Designing a minibinder against an archaeal P-II protein

The target is nitrogen regulatory protein P-II from Nitrososphaerota, a member of a family that signals the cell's nitrogen status.

Target sequence: MKRIEAIIPSNRLNLIVAAIEEMGVSGITTIESKGRGKAARPSLRSSRGTSTQIAEYNSLITIITIVEDSRVDQIIGTILNVASTGSSGDGKIFISSVDDIIDIQTKKKDIV

Starting binder, 68 residues: GDRIESVRHLEDDGRDYLVLRFRDDDDRLRVAVFRANADGSLEPLPNAFSPPTQRKIFDALLDYLARQ

The two are predicted to dock like this:
């Protein structure tokens, strides 16, 4: 089993979730956070015609799903095809191994 | 070519999208997303698939929709 963790801008969340649901993943967890990446911060224009403001932090979402090793490349490809704009600030995908899974209901290890 | 298994409509932030699940020539499960504009046009997401691949997916989508 692999843990796929995608840290992406919040405006991409619903598209990415819809896409990986179509791939048949069993569970998706989302975590809201705030952070600053390497991308240029967006400029804001107020309705009063004041000049641009730079937002201090971008809203980021972390999407976590755990998948079988054989499905990792397909899930990563799906996330990339939906999330990538070619711009800095698109986010990152982190991939790690899951050594053990314990089902809280049964108190037993799942097969990994 | 590409064989579409399903097309799902998604509304997000006032925008409409079609989410396609399909099989490619290698029988790999894939997903593509198109933005559905008010004028009826469909736009691929930027930087998604290569232009030739995107054209193949789009043509398969039109054929699928015509059969529905």
């Amino acid at each position: 089993m692999k843990r796929i963790e995608a840290i992406i801008p919040s405006n991409r969340l619903n598209l990415i979730v819809a896409a990986i649901e179509e791939m048949g993943v069993s569970g998706i967890t989302t975590i809201e956070s705030k952070g600053r990446g390497k991308a240029a911060r967006p400029s804001l224009r107020s309705s009063r015609g004041t000049s641009t403001q730079i937002a201090e932090y971008n809203s980021l979402i972390t999407i976590i799903t755990i998948v079988e090793d054989s499905r990792v490349d397909q899930i990563i490809g799906t996330i990339l095809n939906v999330a990538s704009t070619g711009s800095s600030g698109d986010g990152k995908i982190f991939i790690s191994s899951v050594d053990d899974i314990i089902d809280i209901q049964t108190k037993k290890k799942d097969i990994v | 070519g590409d064989r579409i298994e399903s097309v799902r409509h998604l509304e997000d932030d006032g925008r409409d999208y079609l989410v396609l699940r399909f099989r490619d020539d290698d029988d790999r499960l894939r997903v593509a997303v198109f933005r559905a504009n008010a004028d009826g046009s469909l736009e691929p997401l930027p930087n998604a698939f290569s232009p030739p691949t995107q054209r193949k997916i789009f043509d398969a989508l039109l054929d699928y929709l015509a059969r529905q």

The site is a helical surface of the target, with nonpolar Leu15, Ala18, Ala19, Met23 and Val82, polar Arg12, Asn14, Glu22 and Asn81, and an adjoining loop bearing Ser84 and Thr85. The binder meets it with a sheet and a loop, and every mutation is in the binder. All structures and outcomes here are computed, not measured, and real binding may differ.

The first candidate has glutamine in place of Arg30, a third-strand residue grazing the target's Met23 and Asn81, and serine in place of loop residue Pro46, which grazes Arg12 and Ser84. The modelled interaction gets weaker. Ser46 reaches the target's Asn81, but the binder's Leu45 loses Val82 and its Asn47 loses Ser84 and Thr85, suggesting an unseated loop.

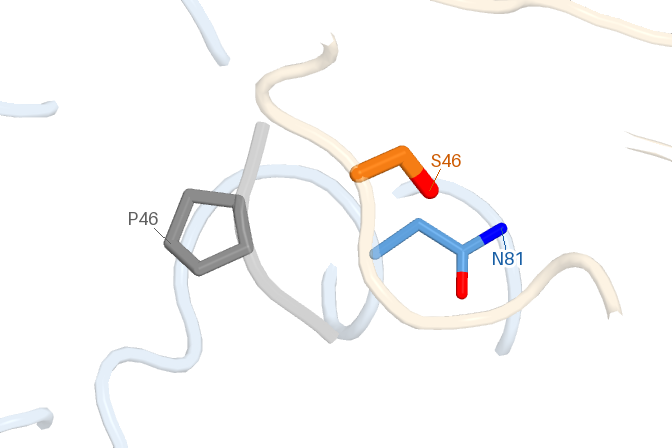
Serine in place of Pro46 near the target's Asn81, with the old binder laid onto the new pose, the old side chain gray, the new one orange and the target blue. The close-ups each come from a single predicted structure, whose polar contacts are dashed; the discussion ignores those that don't recur across predictions.

The next candidate combines glutamine in place of Arg30, threonine in place of Glu43, a fourth-strand residue without steady target contact, and valine in place of Leu45, which rests on the target's Val82. Predicted binding is greatly reduced. Gln30 hydrogen-bonds to the target's Asn81 and Val45 meets Leu15, but Asn47 again lets go, which may outweigh these gains.

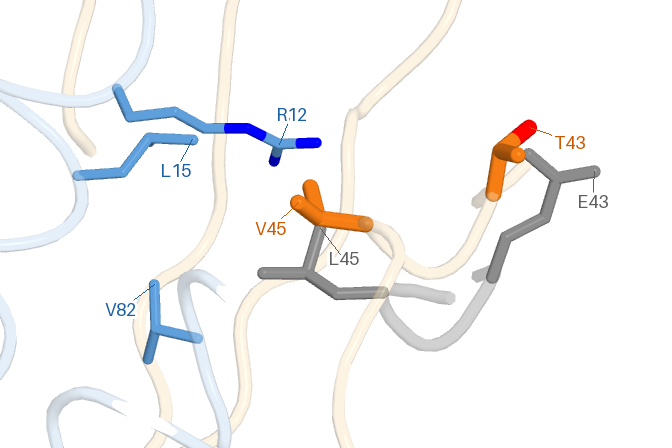
Valine in place of Leu45 and threonine in place of Glu43, with the target's Arg12, Leu15 and Val82.

Leucine in place of Pro46 comes with serine in place of Ala48, a loop residue that brushes the target's Asn81. This candidate is predicted to bind much worse. Ser48 hydrogen-bonds to Asn81 and the Gly77 backbone, yet the binder's Arg8, Arg21 and Leu45 lose packing. The new bonds apparently cannot make up for a looser fit.

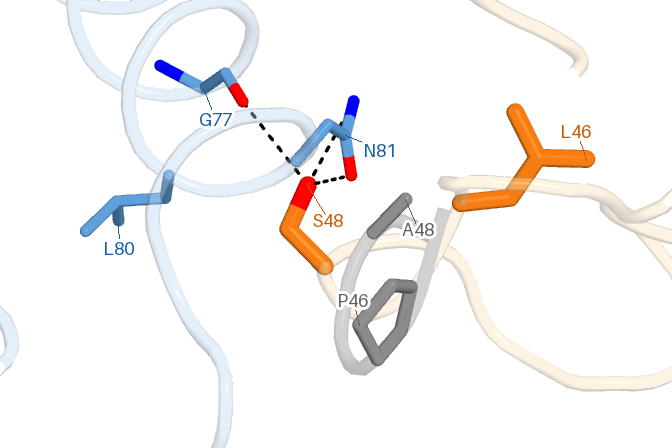
Serine in place of Ala48 and leucine in place of Pro46, with the target's Gly77, Leu80 and Asn81 and the old binder laid onto the new pose.

Alanine in place of Ile4, a first-strand residue with no lasting target contact, accompanies valine in place of Leu45, the neighbor of the target's Val82. Predicted binding is reduced. Val45 finds no steady partner and Asn47 loses its hold, perhaps because the shorter side chain leaves this loop unsupported.

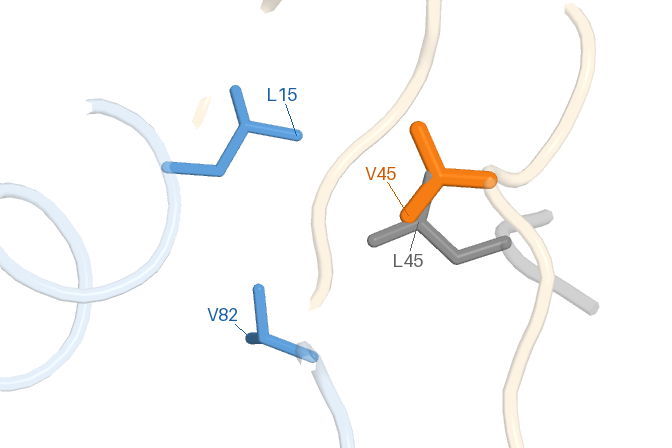
Valine in place of Leu45, with the target's Leu15 and Val82.

Valine in place of Leu45 is then paired with alanine in place of Pro52, a helix residue not steadily touching the target. The modelled interaction gets much weaker. Val45 only skims the target's Arg12 and Val82, and Asn47 detaches again. The contacts do not explain why this loss is larger.

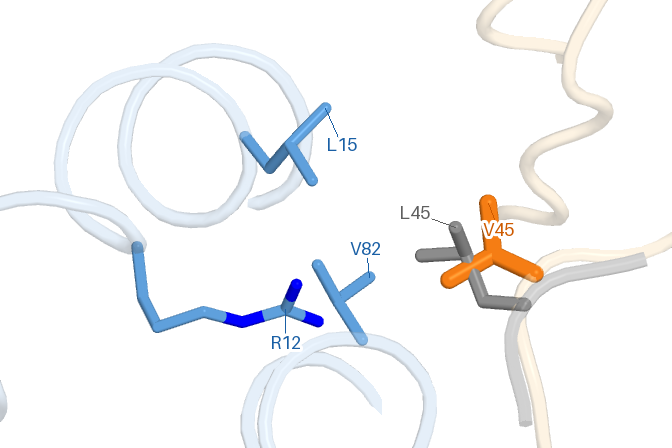
Valine in place of Leu45, with the target's Arg12, Leu15 and Val82.

Another candidate has glutamine in place of Arg30, valine in place of Leu45 and serine in place of Pro46; of the old residues, only leucine makes firm contact, with the target's Val82. Predicted binding is improved, and all three mutations enter the running best. Gln30 hydrogen-bonds to the target's Asn81, and Ser46 to that residue's backbone. Val45 nestles against Leu15 and Val82 while its backbone bonds to Arg12, and Asn47 adds bonds to the Ser84 and Thr85 backbone. Each mutation has appeared in weaker candidates, so they probably cooperate, with valine fitting once the loop is free of proline's constraint.

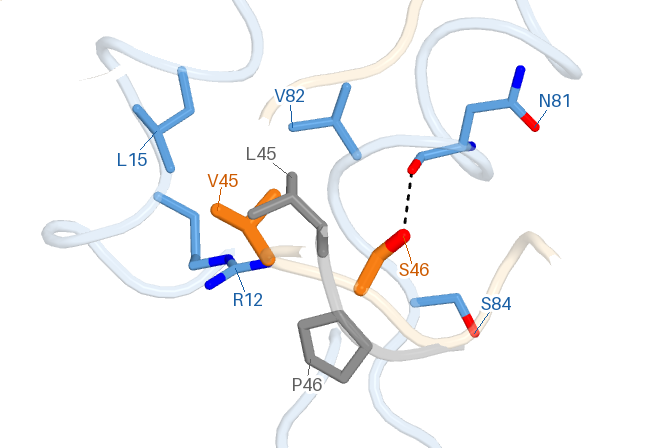
Valine in place of Leu45 and serine in place of Pro46, with the target's Arg12, Leu15, Asn81, Val82 and Ser84.

On the first strand, lysine in place of Ser6, which brushes the target's Glu22, joins proline in place of His9, which has no steady contact. Predicted binding is essentially unchanged, and neither is kept. Lys6 forms a salt bridge with Glu22, perhaps redundant because the binder's Arg8 and Arg21 already pair with it.

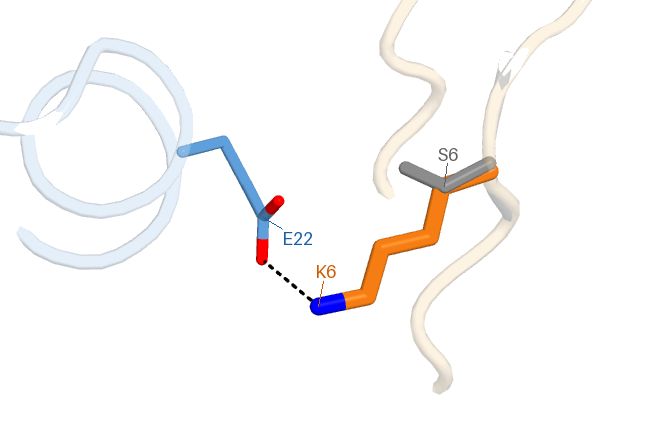
Lysine in place of Ser6, beside the target's Glu22.

The next candidate has serine in place of Val31, tyrosine in place of Val45 and isoleucine in place of Ser46. Third-strand Val31 covers the target's Ala19 and Met23, while the loop pair contacts Arg12, Leu15, Asn81 and Val82. It is predicted to bind far worse. Ser31 bonds to the Ala19 backbone, but the loop's hydrogen bonds to Arg12, Asn81 and Ser84 disappear. Bulk in the loop and a hydroxyl on a nonpolar patch may both contribute.

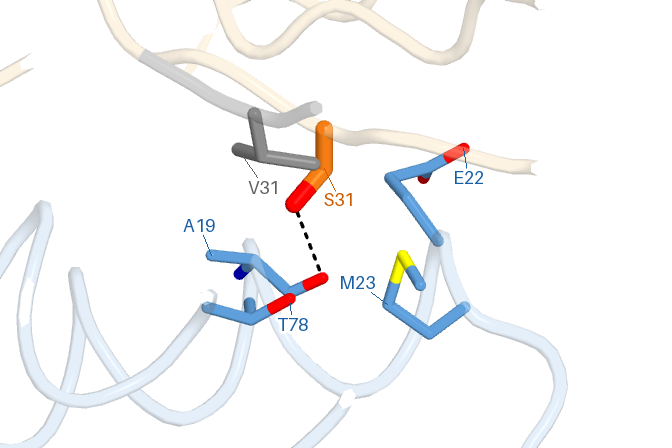
Serine in place of Val31, with the target's Ala19, Glu22, Met23 and Thr78.

Methionine in place of Leu10, a first-strand residue against the target's Leu15, comes with isoleucine in place of Leu20, a second-strand residue without steady contact. The modelled interaction gets stronger, and both join the running best. Met10 spreads across the target's Asn14, Leu15 and Ala18, and the binder's Val19 now meets Glu22. A longer, flexible side chain plausibly covers the helix better, although Ile20 may help indirectly.

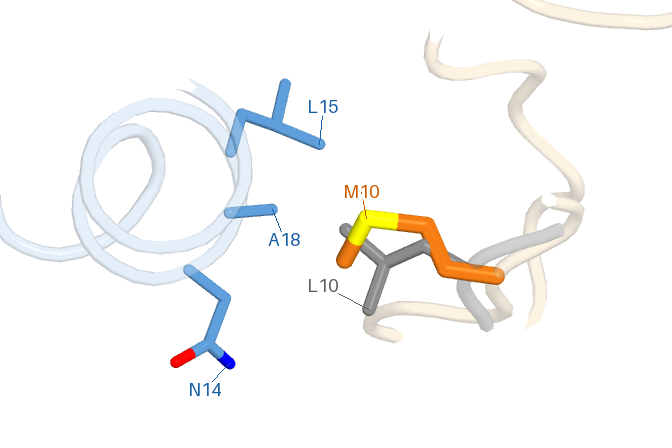
Methionine in place of Leu10, with the target's Asn14, Leu15 and Ala18.

Next come lysine in place of Arg8, which pairs with the target's Glu22, phenylalanine in place of Leu29, a third-strand residue on Met23, and threonine in place of Asn47, which grips Ser84 and Thr85. Predicted binding falls sharply. The binder cannot be placed reliably, so contacts offer no explanation.

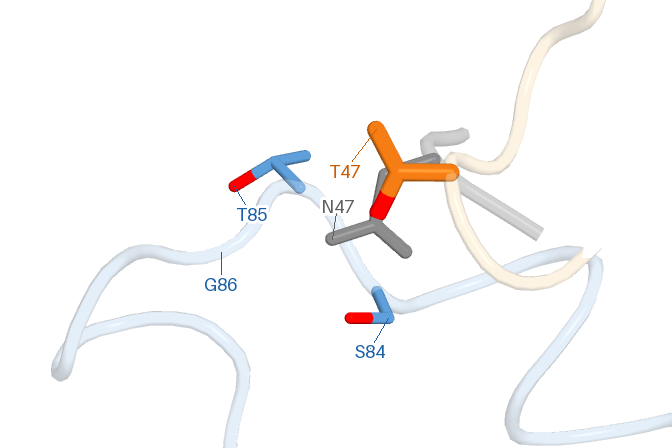
Threonine in place of Asn47, with the target's Ser84, Thr85 and Gly86.

Lysine in place of Ser6, near the target's Glu22, returns with glutamine in place of Arg35, a third-strand residue lacking steady contact. The modelled interaction stays about the same, and the running best stands. Lys6 bridges to Glu22 while Val19 loses it, possibly an even trade.

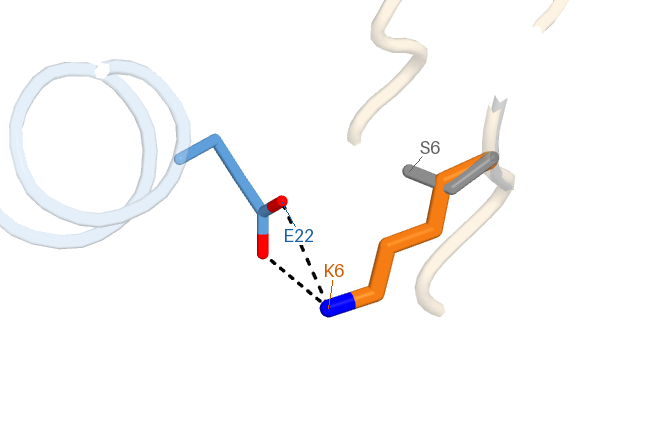
Lysine in place of Ser6, with the target's Glu22.

Lysine in place of Ser6 and proline in place of His9, which make little or no target contact, are now retried on the methionine-bearing design. Predicted binding is again about level, and both are dropped. The salt bridge recurs, suggesting that the target's Glu22 gains little from another positive partner.

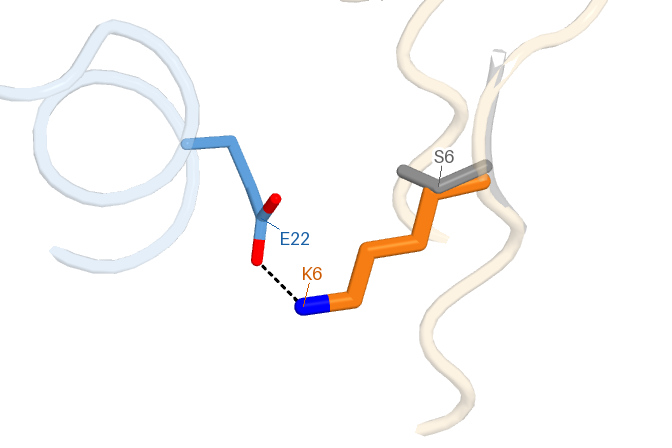
Lysine in place of Ser6, next to the target's Glu22.

Glutamate in place of Val45, which contacts the target's Arg12 and Leu15, accompanies histidine in place of Ala48, which lies against Asn81. Predicted binding is greatly reduced. Glu45 forms a salt bridge with Arg12 but loses the backbone bond, and His48 reaches Leu80 and bonds to Asn81. Placing a charge against nonpolar Leu15 may cost more than these contacts return.

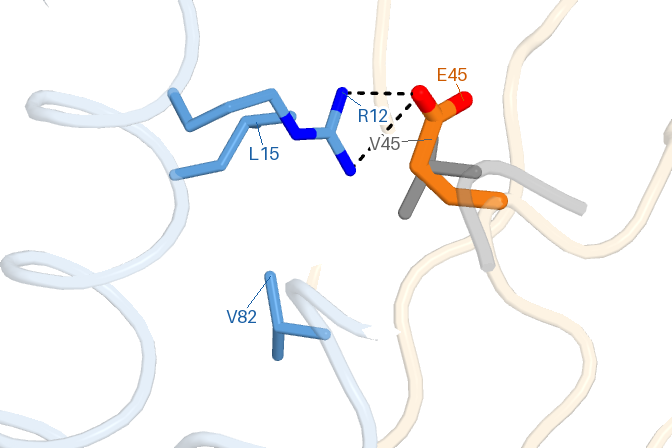
Glutamate in place of Val45, with the target's Arg12, Leu15 and Val82.

Isoleucine in place of Val45, beside the target's Arg12 and Leu15, comes with histidine in place of Phe49, a loop residue resting on Asn81. The modelled interaction gets far weaker. Ile45 keeps the Arg12 bond but leaves Leu15, His49 has no steady contact, and Gln30 releases Asn81. Either a larger branch or a more polar ring could be disturbing the loop.

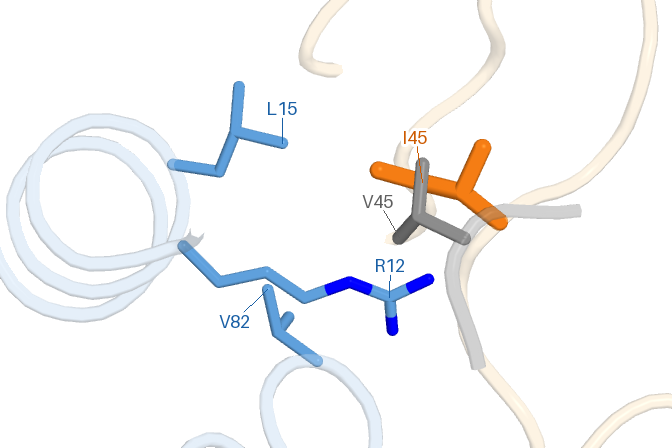
Isoleucine in place of Val45, with the target's Arg12, Leu15 and Val82.

Glutamate in place of Arg21, the second-strand partner of the target's Glu22, joins glycine in place of Ser46, which holds Asn81 and Val82. This candidate is predicted to bind much worse. No dependable arrangement emerges, so charge repulsion and loss of the serine hydroxyl remain only possible causes.

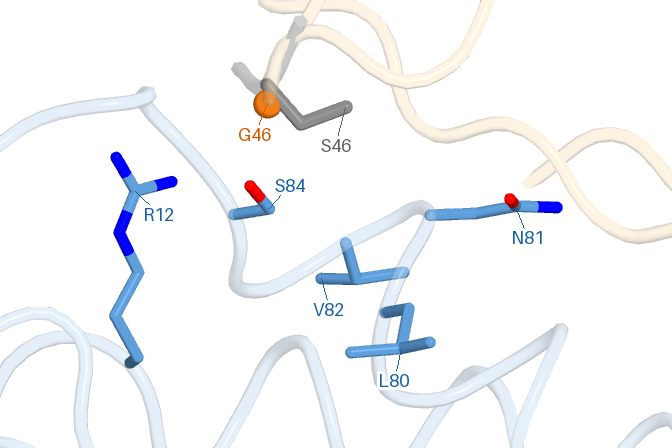
Glycine in place of Ser46, with the target's Arg12, Leu80, Asn81, Val82 and Ser84.

Phenylalanine in place of Tyr17, a second-strand residue on the target's Leu15, is combined with glycine in place of Asn47, which holds Ser84 and Thr85. Predicted binding is strongly reduced. Phe17 retains Leu15, whereas Gly47 merely grazes Ser84, making the missing asparagine the likelier cause.

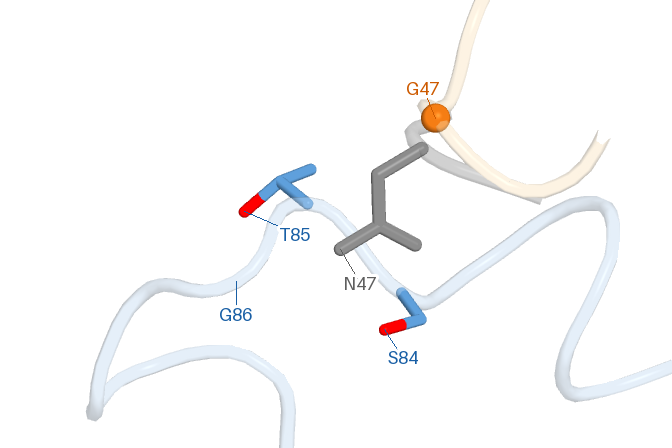
Glycine in place of Asn47, with the target's Ser84, Thr85 and Gly86.

The best design overall carries Met10, Ile20, Gln30, Val45 and Ser46. It is predicted to bind far better than the start, with a confidently modelled interface.

Final sequence: GDRIESVRHMEDDGRDYLVIRFRDDDDRLQVAVFRANADGSLEPVSNAFSPPTQRKIFDALLDYLARQ

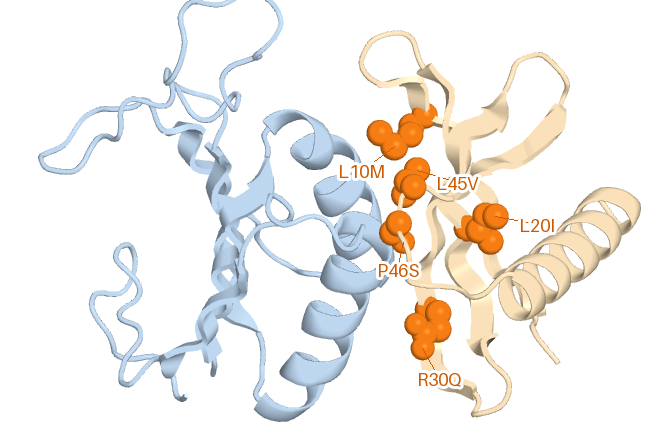
The final complex, with the target pale blue, the binder pale orange and side chains that differ from the start as orange spheres.

The predictions favor a binder whose sheet covers the target's nonpolar surface, with Met10 and Tyr17 at Leu15, and Leu29 and Val31 at Met23. At the edges, the binder's Asp12 bonds to Asn14, and Arg8 and Arg21 pair with Glu22; a further lysine adds no clear benefit. Around the loop, they favor Gln30, compact Val45 and hydroxyl-bearing Ser46 as a set, with Asn47 bonding to the target's Ser84, and Ala48 and Phe49 against Asn81. Although these changes come only in combinations, the predictions argue against larger or charged residues at binder position 45, replacing Ser46 or Asn47, and an acid facing the target's Glu22.